Mutating a minibinder against an HTH arsR-type domain-containing protein

The target was an archaeal HTH arsR-type domain-containing protein, or possibly one domain of it.

Target sequence: MADIDLALRLLQNKVRRQILERLVREPHYPMQLADLIGVSQQAIKKHLKELENGNFVAKLKVPSEKGGPPRTIYTVQEAISIRIDLGPDLFNCNKRKLPSVGQ

Starting binder: DEGNRLLLLEVIINVEGEELPFVFFVRKKRLKKVVREIIRRAMSLLPGSPVLVEITRTKNGKSFTKTIRIDQ

Predicted structure:
Amino acid sequence: MADIDLALRLLQNKVRRQILERLVREPHYPMQLADLIGVSQQAIKKHLKELENGNFVAKLKVPSEKGGPPRTIYTVQEAISIRIDLGPDLFNCNKRKLPSVGQ
Amino acid sequence: DEGNRLLLLEVIINVEGEELPFVFFVRKKRLKKVVREIIRRAMSLLPGSPVLVEITRTKNGKSFTKTIRIDQ
Repeated sequence: MADIDLALRLLQNKVRRQILERLVREPHYPMQLADLIGVSQQAIKKHLKELENGNFVAKLKVPSEKGGPPRTIYTVQEAISIRIDLGPDLFNCNKRKLPSVGQ
Repeated sequence: DEGNRLLLLEVIINVEGEELPFVFFVRKKRLKKVVREIIRRAMSLLPGSPVLVEITRTKNGKSFTKTIRIDQ
């Protein structure tokens, strides 16, 4: 019951939905999410904290290139992503170029 | 109560190059039924079209992907 209420609250915010959409596909640093979504990095970190407190995302430490403190990257805790592609020519064209008329 | 645990489910439906992403929370015990229904409804968007389904599971930082072709 509490998990359902929390999940519904988390999905009401558009930015949090956008964060989750990105994270189910691959891990991201907060700055990458800020750039992709078009909000401040501070807002992203606030949303990530809420998602982490709900156990929907997790932090990982990645070594810094400059030898400073490890950077924090975020991933989903557990997720399933399903991609469904449809099209009459989904595999028909081998991307073969046809000769141009007049060129 | 593992079956009642909420799982994050992303669905991307790509119809002839136009992607429509959706994110849901679903109970693990209902996952198979929900996935089957989503695929069935997506297939009805272009009847007779070939369908490619790619399923990626991510857990504890590890992912693996399975691909299924469906002829209508």

All structures and changes in binding described here were predicted, and none was measured.

Trial 1. The binder mutation p.Leu6Pro, in the first strand, was predicted to be tolerated. Leucine had rested against target Asp3 and Ile4, whereas proline met Asp3 and Phe56. Exchanging one hydrophobic partner for another apparently made little difference, and the starting design remained the baseline, the best design so far.

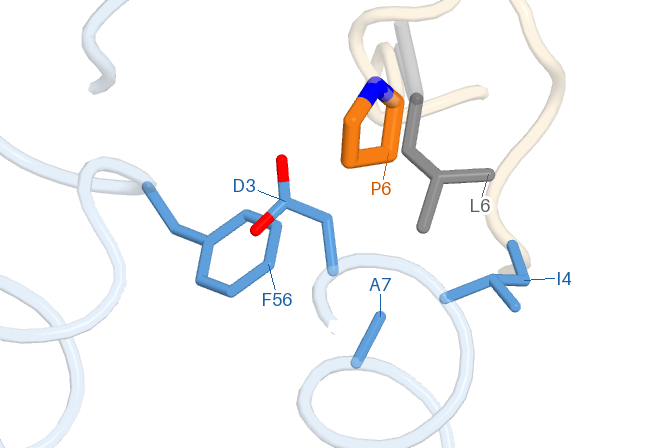
Binder p.Leu6Pro near target Asp3, Ile4, Ala7 and Phe56, with the old side chain gray, the new one orange and target residues blue. The close-ups each come from a single predicted structure, whose polar contacts are dashed; the text counts only contacts that most of the models share.

Trial 2. A binder carrying p.Glu10Thr, p.Glu16Asp, p.Leu46Phe and p.Leu52Thr came out far behind in the prediction. In the baseline, binder Glu10, Glu16 and Leu52 formed backbone hydrogen bonds along the target stretch from Ile80 to Leu86, and binder Leu46 lay against target Leu86. The variant could not be placed reliably on the target, so its contacts offered no explanation. It was discarded.

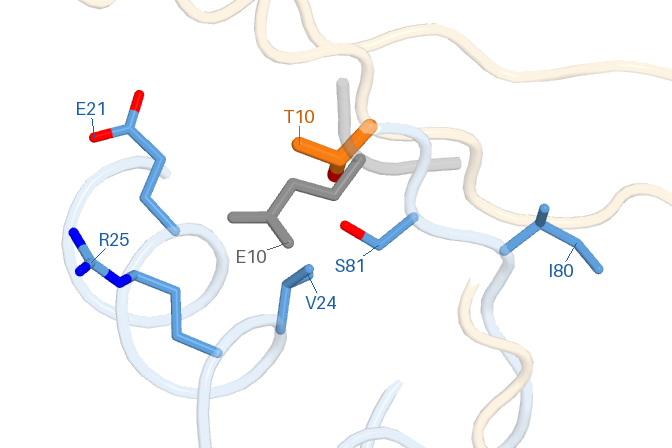
Binder p.Glu10Thr with target Glu21, Val24, Arg25, Ile80 and Ser81.

Trial 3. In the binder's second strand, p.Phe25Met left predicted binding about the same. Methionine covered target Ala7, Leu11 and Phe56 as phenylalanine had, suggesting that this hydrophobic patch did not require an aromatic ring. The baseline kept Phe25.

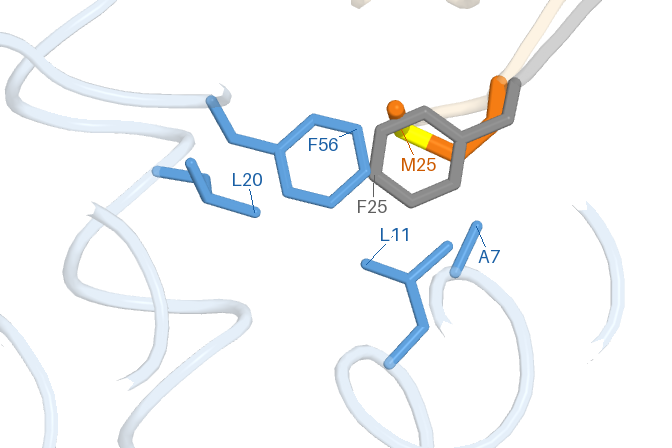
Binder p.Phe25Met beside target Ala7, Leu11, Leu20 and Phe56.

Trial 4. Together, p.Leu7Ile, p.Glu10Asp, p.Phe24Trp and p.Thr58Ile were predicted to be advantageous. The shorter binder Asp10 kept glutamate's contacts and added a salt bridge to target Arg25. Binder Ile7 and Ile58 both gained packing against target Ala79, although position 58 gave up target Val76. Binder Trp24 grazed target Leu11, where phenylalanine had lacked a lasting partner. Elsewhere, binder Phe25 reached target Leu20, and binder Asn60 lost a backbone bond to target Gln77. Charge pairing and added nonpolar contact may both have helped, but their effects could not be separated. All four mutations entered the baseline.

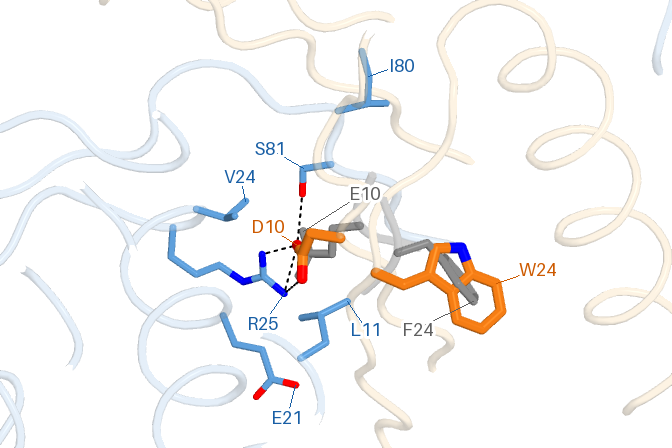
Binder p.Glu10Asp and p.Phe24Trp with target Leu11, Glu21, Val24, Arg25, Ile80 and Ser81.

Trial 5. Pairing p.Leu6Pro with p.Ile12Thr put the binder ahead in the prediction. Where leucine had touched target Asp3 and Ile4, proline sat among Ala2, Ile4, Ala7 and Phe56, a nonpolar setting suited to its ring. Binder Thr12 lost contact with target Arg25 but kept the backbone bonds to Ile82 and Ile84, while binder Trp24 gained target Leu8. Since proline alone had been neutral in trial 1, the gain might have come from threonine or from proline in its altered surroundings. Both were carried forward.

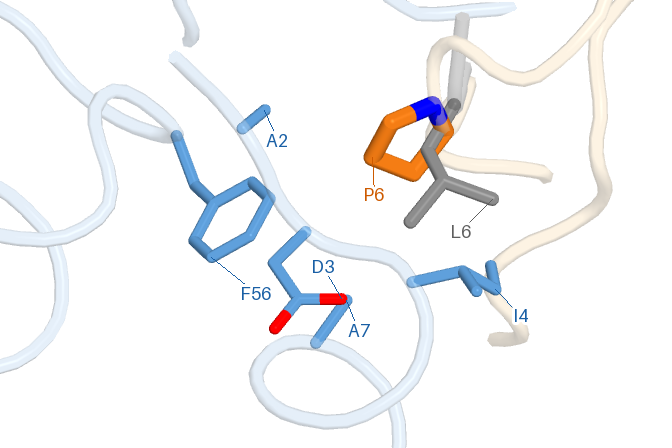
Binder p.Leu6Pro among target Ala2, Asp3, Ile4, Ala7 and Phe56.

Trial 6. The combination of p.Arg5Leu, p.Val11Ile, p.Glu54Tyr and p.Arg57Val was predicted to be damaging. Binder position 5 traded a salt bridge with target Glu78 for contact with Met1. Binder Tyr54 added packing against target Arg83, while positions 11 and 57 kept their partners. Removing two arginines may have weakened attraction to the acidic target Glu78, though neither removal was tested alone. The baseline stood.

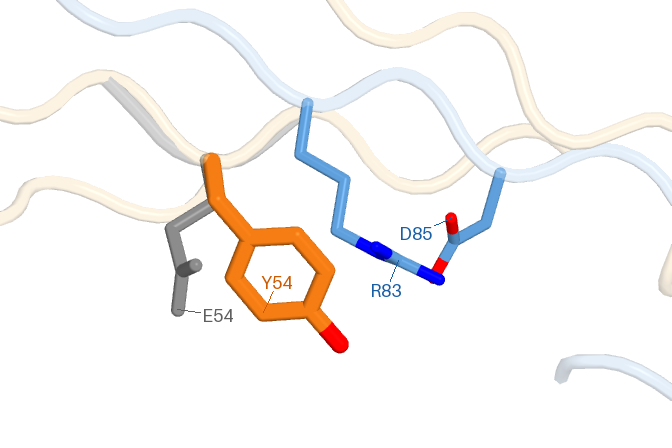
Binder p.Glu54Tyr next to target Arg83 and Asp85.

Trial 7. With p.Val23Met alone, the binder came out ahead in the prediction. From the second strand, valine had contacted target Arg17 and Glu21. Methionine retained Glu21 and reached Leu11 and Leu20 on the target's helices, probably because its longer, flexible, nonpolar chain could settle against the leucines. Other contacts shifted as well: binder Phe25 left target Leu20, and binder Ile13 met target Ile84. The gain belonged to this one mutation, which joined the baseline.

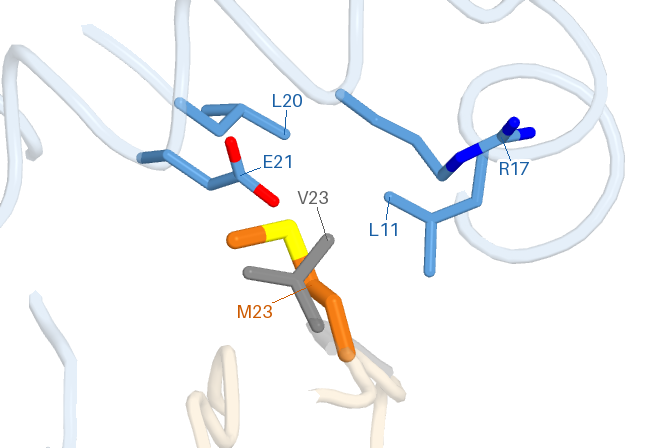
Binder p.Val23Met with target Leu11, Arg17, Leu20 and Glu21.

Trial 8. The binder mutation p.Leu20Thr came out level with the baseline in the prediction. Neither side chain at this second-strand position made a persistent contact with the target, which plausibly explained why a polar replacement was tolerated. It was not retained.

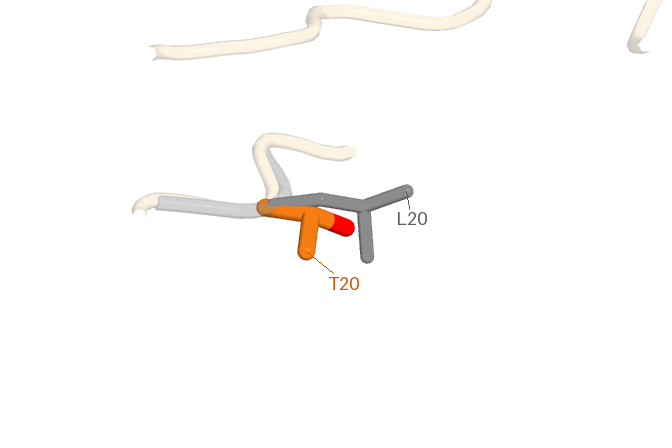
Binder p.Leu20Thr, with no target residue near enough to be drawn.

Trial 9. Introducing p.Glu16Val and p.Arg27Tyr was predicted to be severely damaging. In the loop after the binder's first strand, Val16 preserved the backbone bond to target Leu86 but lost glutamate's packing against Pro88. Binder Tyr27 touched target Ile4 as arginine had, and binder Pro6 lost target Ala7. A β-branched valine may have suited the loop poorly, but these modest contact changes did not fully explain so large a decline. Neither mutation was kept.

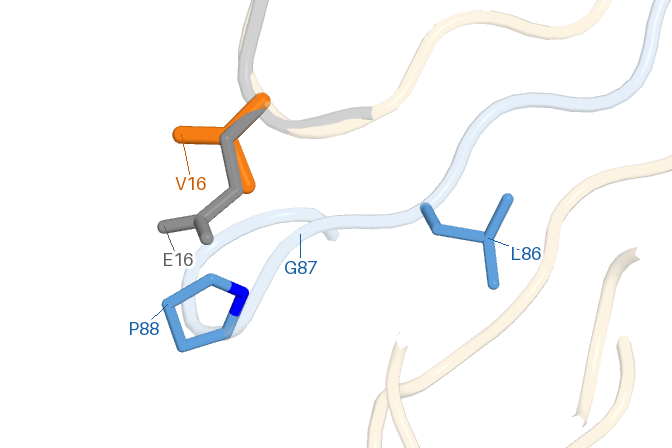
Binder p.Glu16Val beside target Leu86, Gly87 and Pro88.

Trial 10. The variant with p.Asp10Thr, p.Thr12Ile, p.Gly48Asn and p.Lys59Glu fell far behind in the prediction. Binder Lys59 had lain against target Glu78, so glutamate there brought two negative charges together. Binder positions 10 and 12 kept their backbone bonds, and position 48 still had no stable partner. Repulsion was a plausible cause, although the set also reversed a mutation from trial 5 and cost binder Ile13 and Trp24 their packing. The baseline was unchanged.

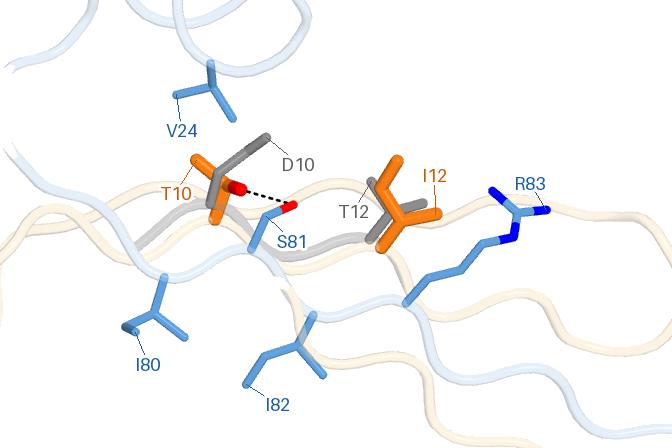
Binder p.Asp10Thr and p.Thr12Ile with target Val24, Ile80, Ser81, Ile82 and Arg83.

Trial 11. Combining p.Val15Ile, p.Ile38Val, p.Ile55Val and p.Lys59Gly left the binder behind in the prediction. The first three positions kept their respective contacts with target Leu86, Ile84 and Ile82, the first two only marginal. Lacking a side chain, binder Gly59 lost target Glu78 and merely brushed Gln77. Glycine may also have loosened the binder's third strand, but packing was lost at binder Ile13, Trp24 and Arg27 too, so the cause remained uncertain. The set was dropped.

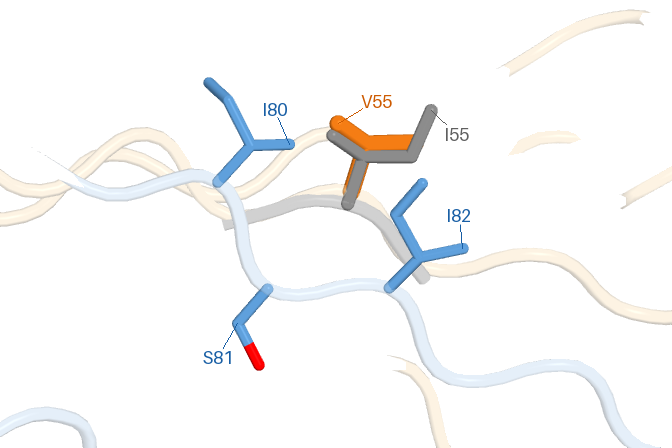
Binder p.Ile55Val near target Ile80, Ser81 and Ile82.

Trial 12. For p.Pro6Gln, p.Leu9Tyr, p.Val15Tyr and p.Arg57Phe together, the predicted damage was large. In the baseline, binder Pro6 occupied a nonpolar patch, while binder Leu9, Val15 and Arg57 lay by target Ile80, Ile82 or Leu86. Three aromatic rings might have crowded this region, but the variant yielded no trustworthy arrangement of the complex in which to check that idea. None was adopted.

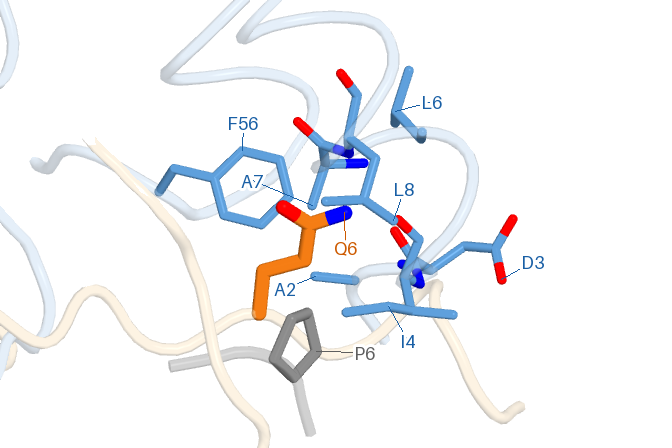
Binder p.Pro6Gln, with the variant overlaid on the baseline's pose, near target residues including Ala2, Ile4, Ala7 and Phe56.

Trial 13. In the binder's helix, p.Val35Ile was predicted to be neutral. Both β-branched hydrophobic residues contacted target Ile82, so the extra carbon seemed to fit without adding anything useful. Valine stayed in the baseline.

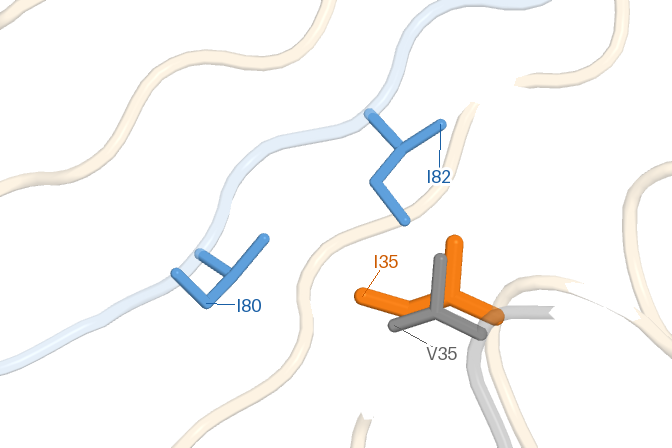
Binder p.Val35Ile with target Ile80 and Ile82.

Trial 14. The mutations p.Pro6Val, p.Leu9Val, p.Thr12Leu and p.Trp24Val jointly came out behind in the prediction. Binder Val6 gained target Asp3 but lost Ala2 and Ala7. Binder Val9 no longer reached target Ile80, and binder Val24 lost tryptophan's contact with target Leu8. The backbone bonds at binder position 12 survived. Thinner hydrophobic packing at several sites was a likely explanation, and the baseline was retained.

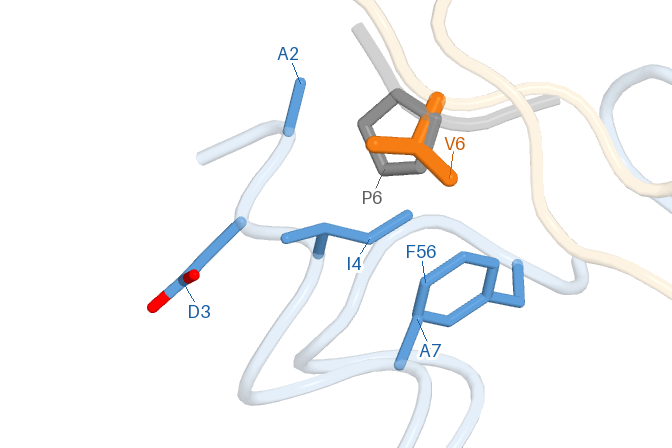
Binder p.Pro6Val among target Ala2, Asp3, Ile4, Ala7 and Phe56.

Trial 15. A design bearing p.Val15Ile, p.Trp24Tyr, p.Leu52Thr and p.Ile58Thr trailed the baseline by a wide margin in the prediction. Both new threonines kept their backbone bonds, but binder Thr52 lost packing against target Leu90 and Phe91, and binder Thr58 against target Ala79. Binder Tyr24 left target Leu8 and only skimmed Leu11. Smaller, more polar side chains apparently covered these nonpolar surfaces less well, even with the strands still paired. The mutations were set aside.

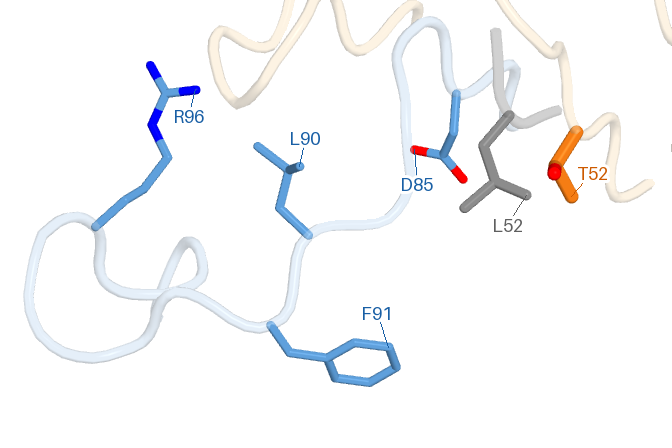
Binder p.Leu52Thr beside target Asp85, Leu90, Phe91 and Arg96.

Trial 16. Applied together, p.Pro6His, p.Asn14His, p.Val15Thr and p.Leu52Glu were predicted to be highly damaging. Binder Glu52 lost target Leu90 and placed a negative charge near Asp85, while binder His6 touched only target Asp3 and Ile4. Binder His14 kept asparagine's hydrogen bonds and binder Thr15 packed against target Leu86, but the neighbouring binder Glu16 lost its hold on target Leu86 and Pro88. Repulsion, reduced packing and a disturbed loop could each have contributed. The baseline remained in place.

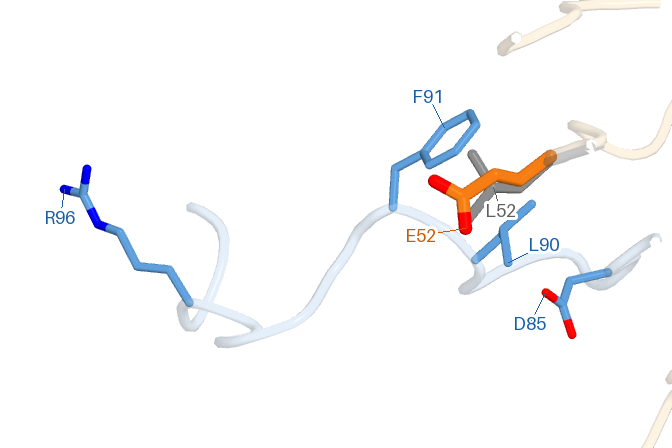
Binder p.Leu52Glu with target Asp85, Leu90, Phe91 and Arg96.

The best design overall was the baseline established in trial 7, carrying p.Leu6Pro, p.Leu7Ile, p.Glu10Asp, p.Ile12Thr, p.Val23Met, p.Phe24Trp and p.Thr58Ile. It came out far ahead of the starting binder in the prediction, and its interface was modelled with confidence.

Final binder: DEGNRPILLDVTINVEGEELPFMWFVRKKRLKKVVREIIRRAMSLLPGSPVLVEITRIKNGKSFTKTIRIDQ

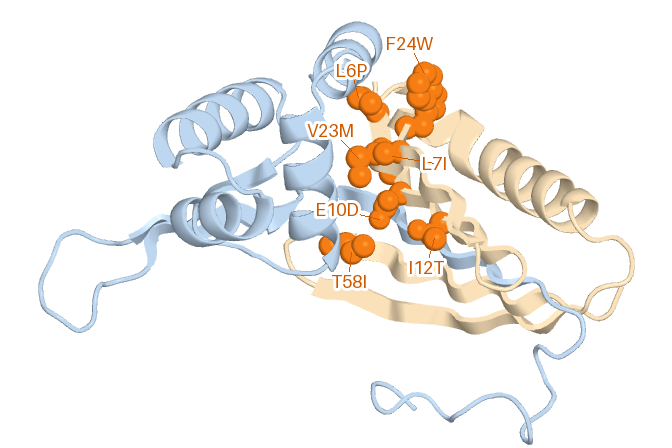
The whole final complex, with the target pale blue, the binder pale orange and side chains that differ from the start as orange spheres.

Against this target, the predictions favored a binder that paired its first and third strands with the target's backbone from Ala79 to Leu86. Hydrophobic binder residues at 9, 13, 31, 35, 46, 51, 53 and 55 covered target Ile80, Ile82, Ile84 and Leu86. The target's helices called for further nonpolar contact: methionine at binder position 23, the only gain isolated to one mutation, and phenylalanine or methionine at 25. Binder Pro6, Ile7, Asp10, Thr12, Trp24 and Ile58 were favored only as members of combinations.

On similarly combined evidence, the predictions favored keeping the positive binder Arg5 and Lys59 near target Glu78, binder Glu16 against target Pro88, and the hydrophobic binder Leu52 against target Leu90 and Phe91. They disfavored designs that placed acids beside target Glu78 or Asp85, shortened the large hydrophobic side chains at binder positions 9, 24 and 52, or added several aromatic rings along the paired strands.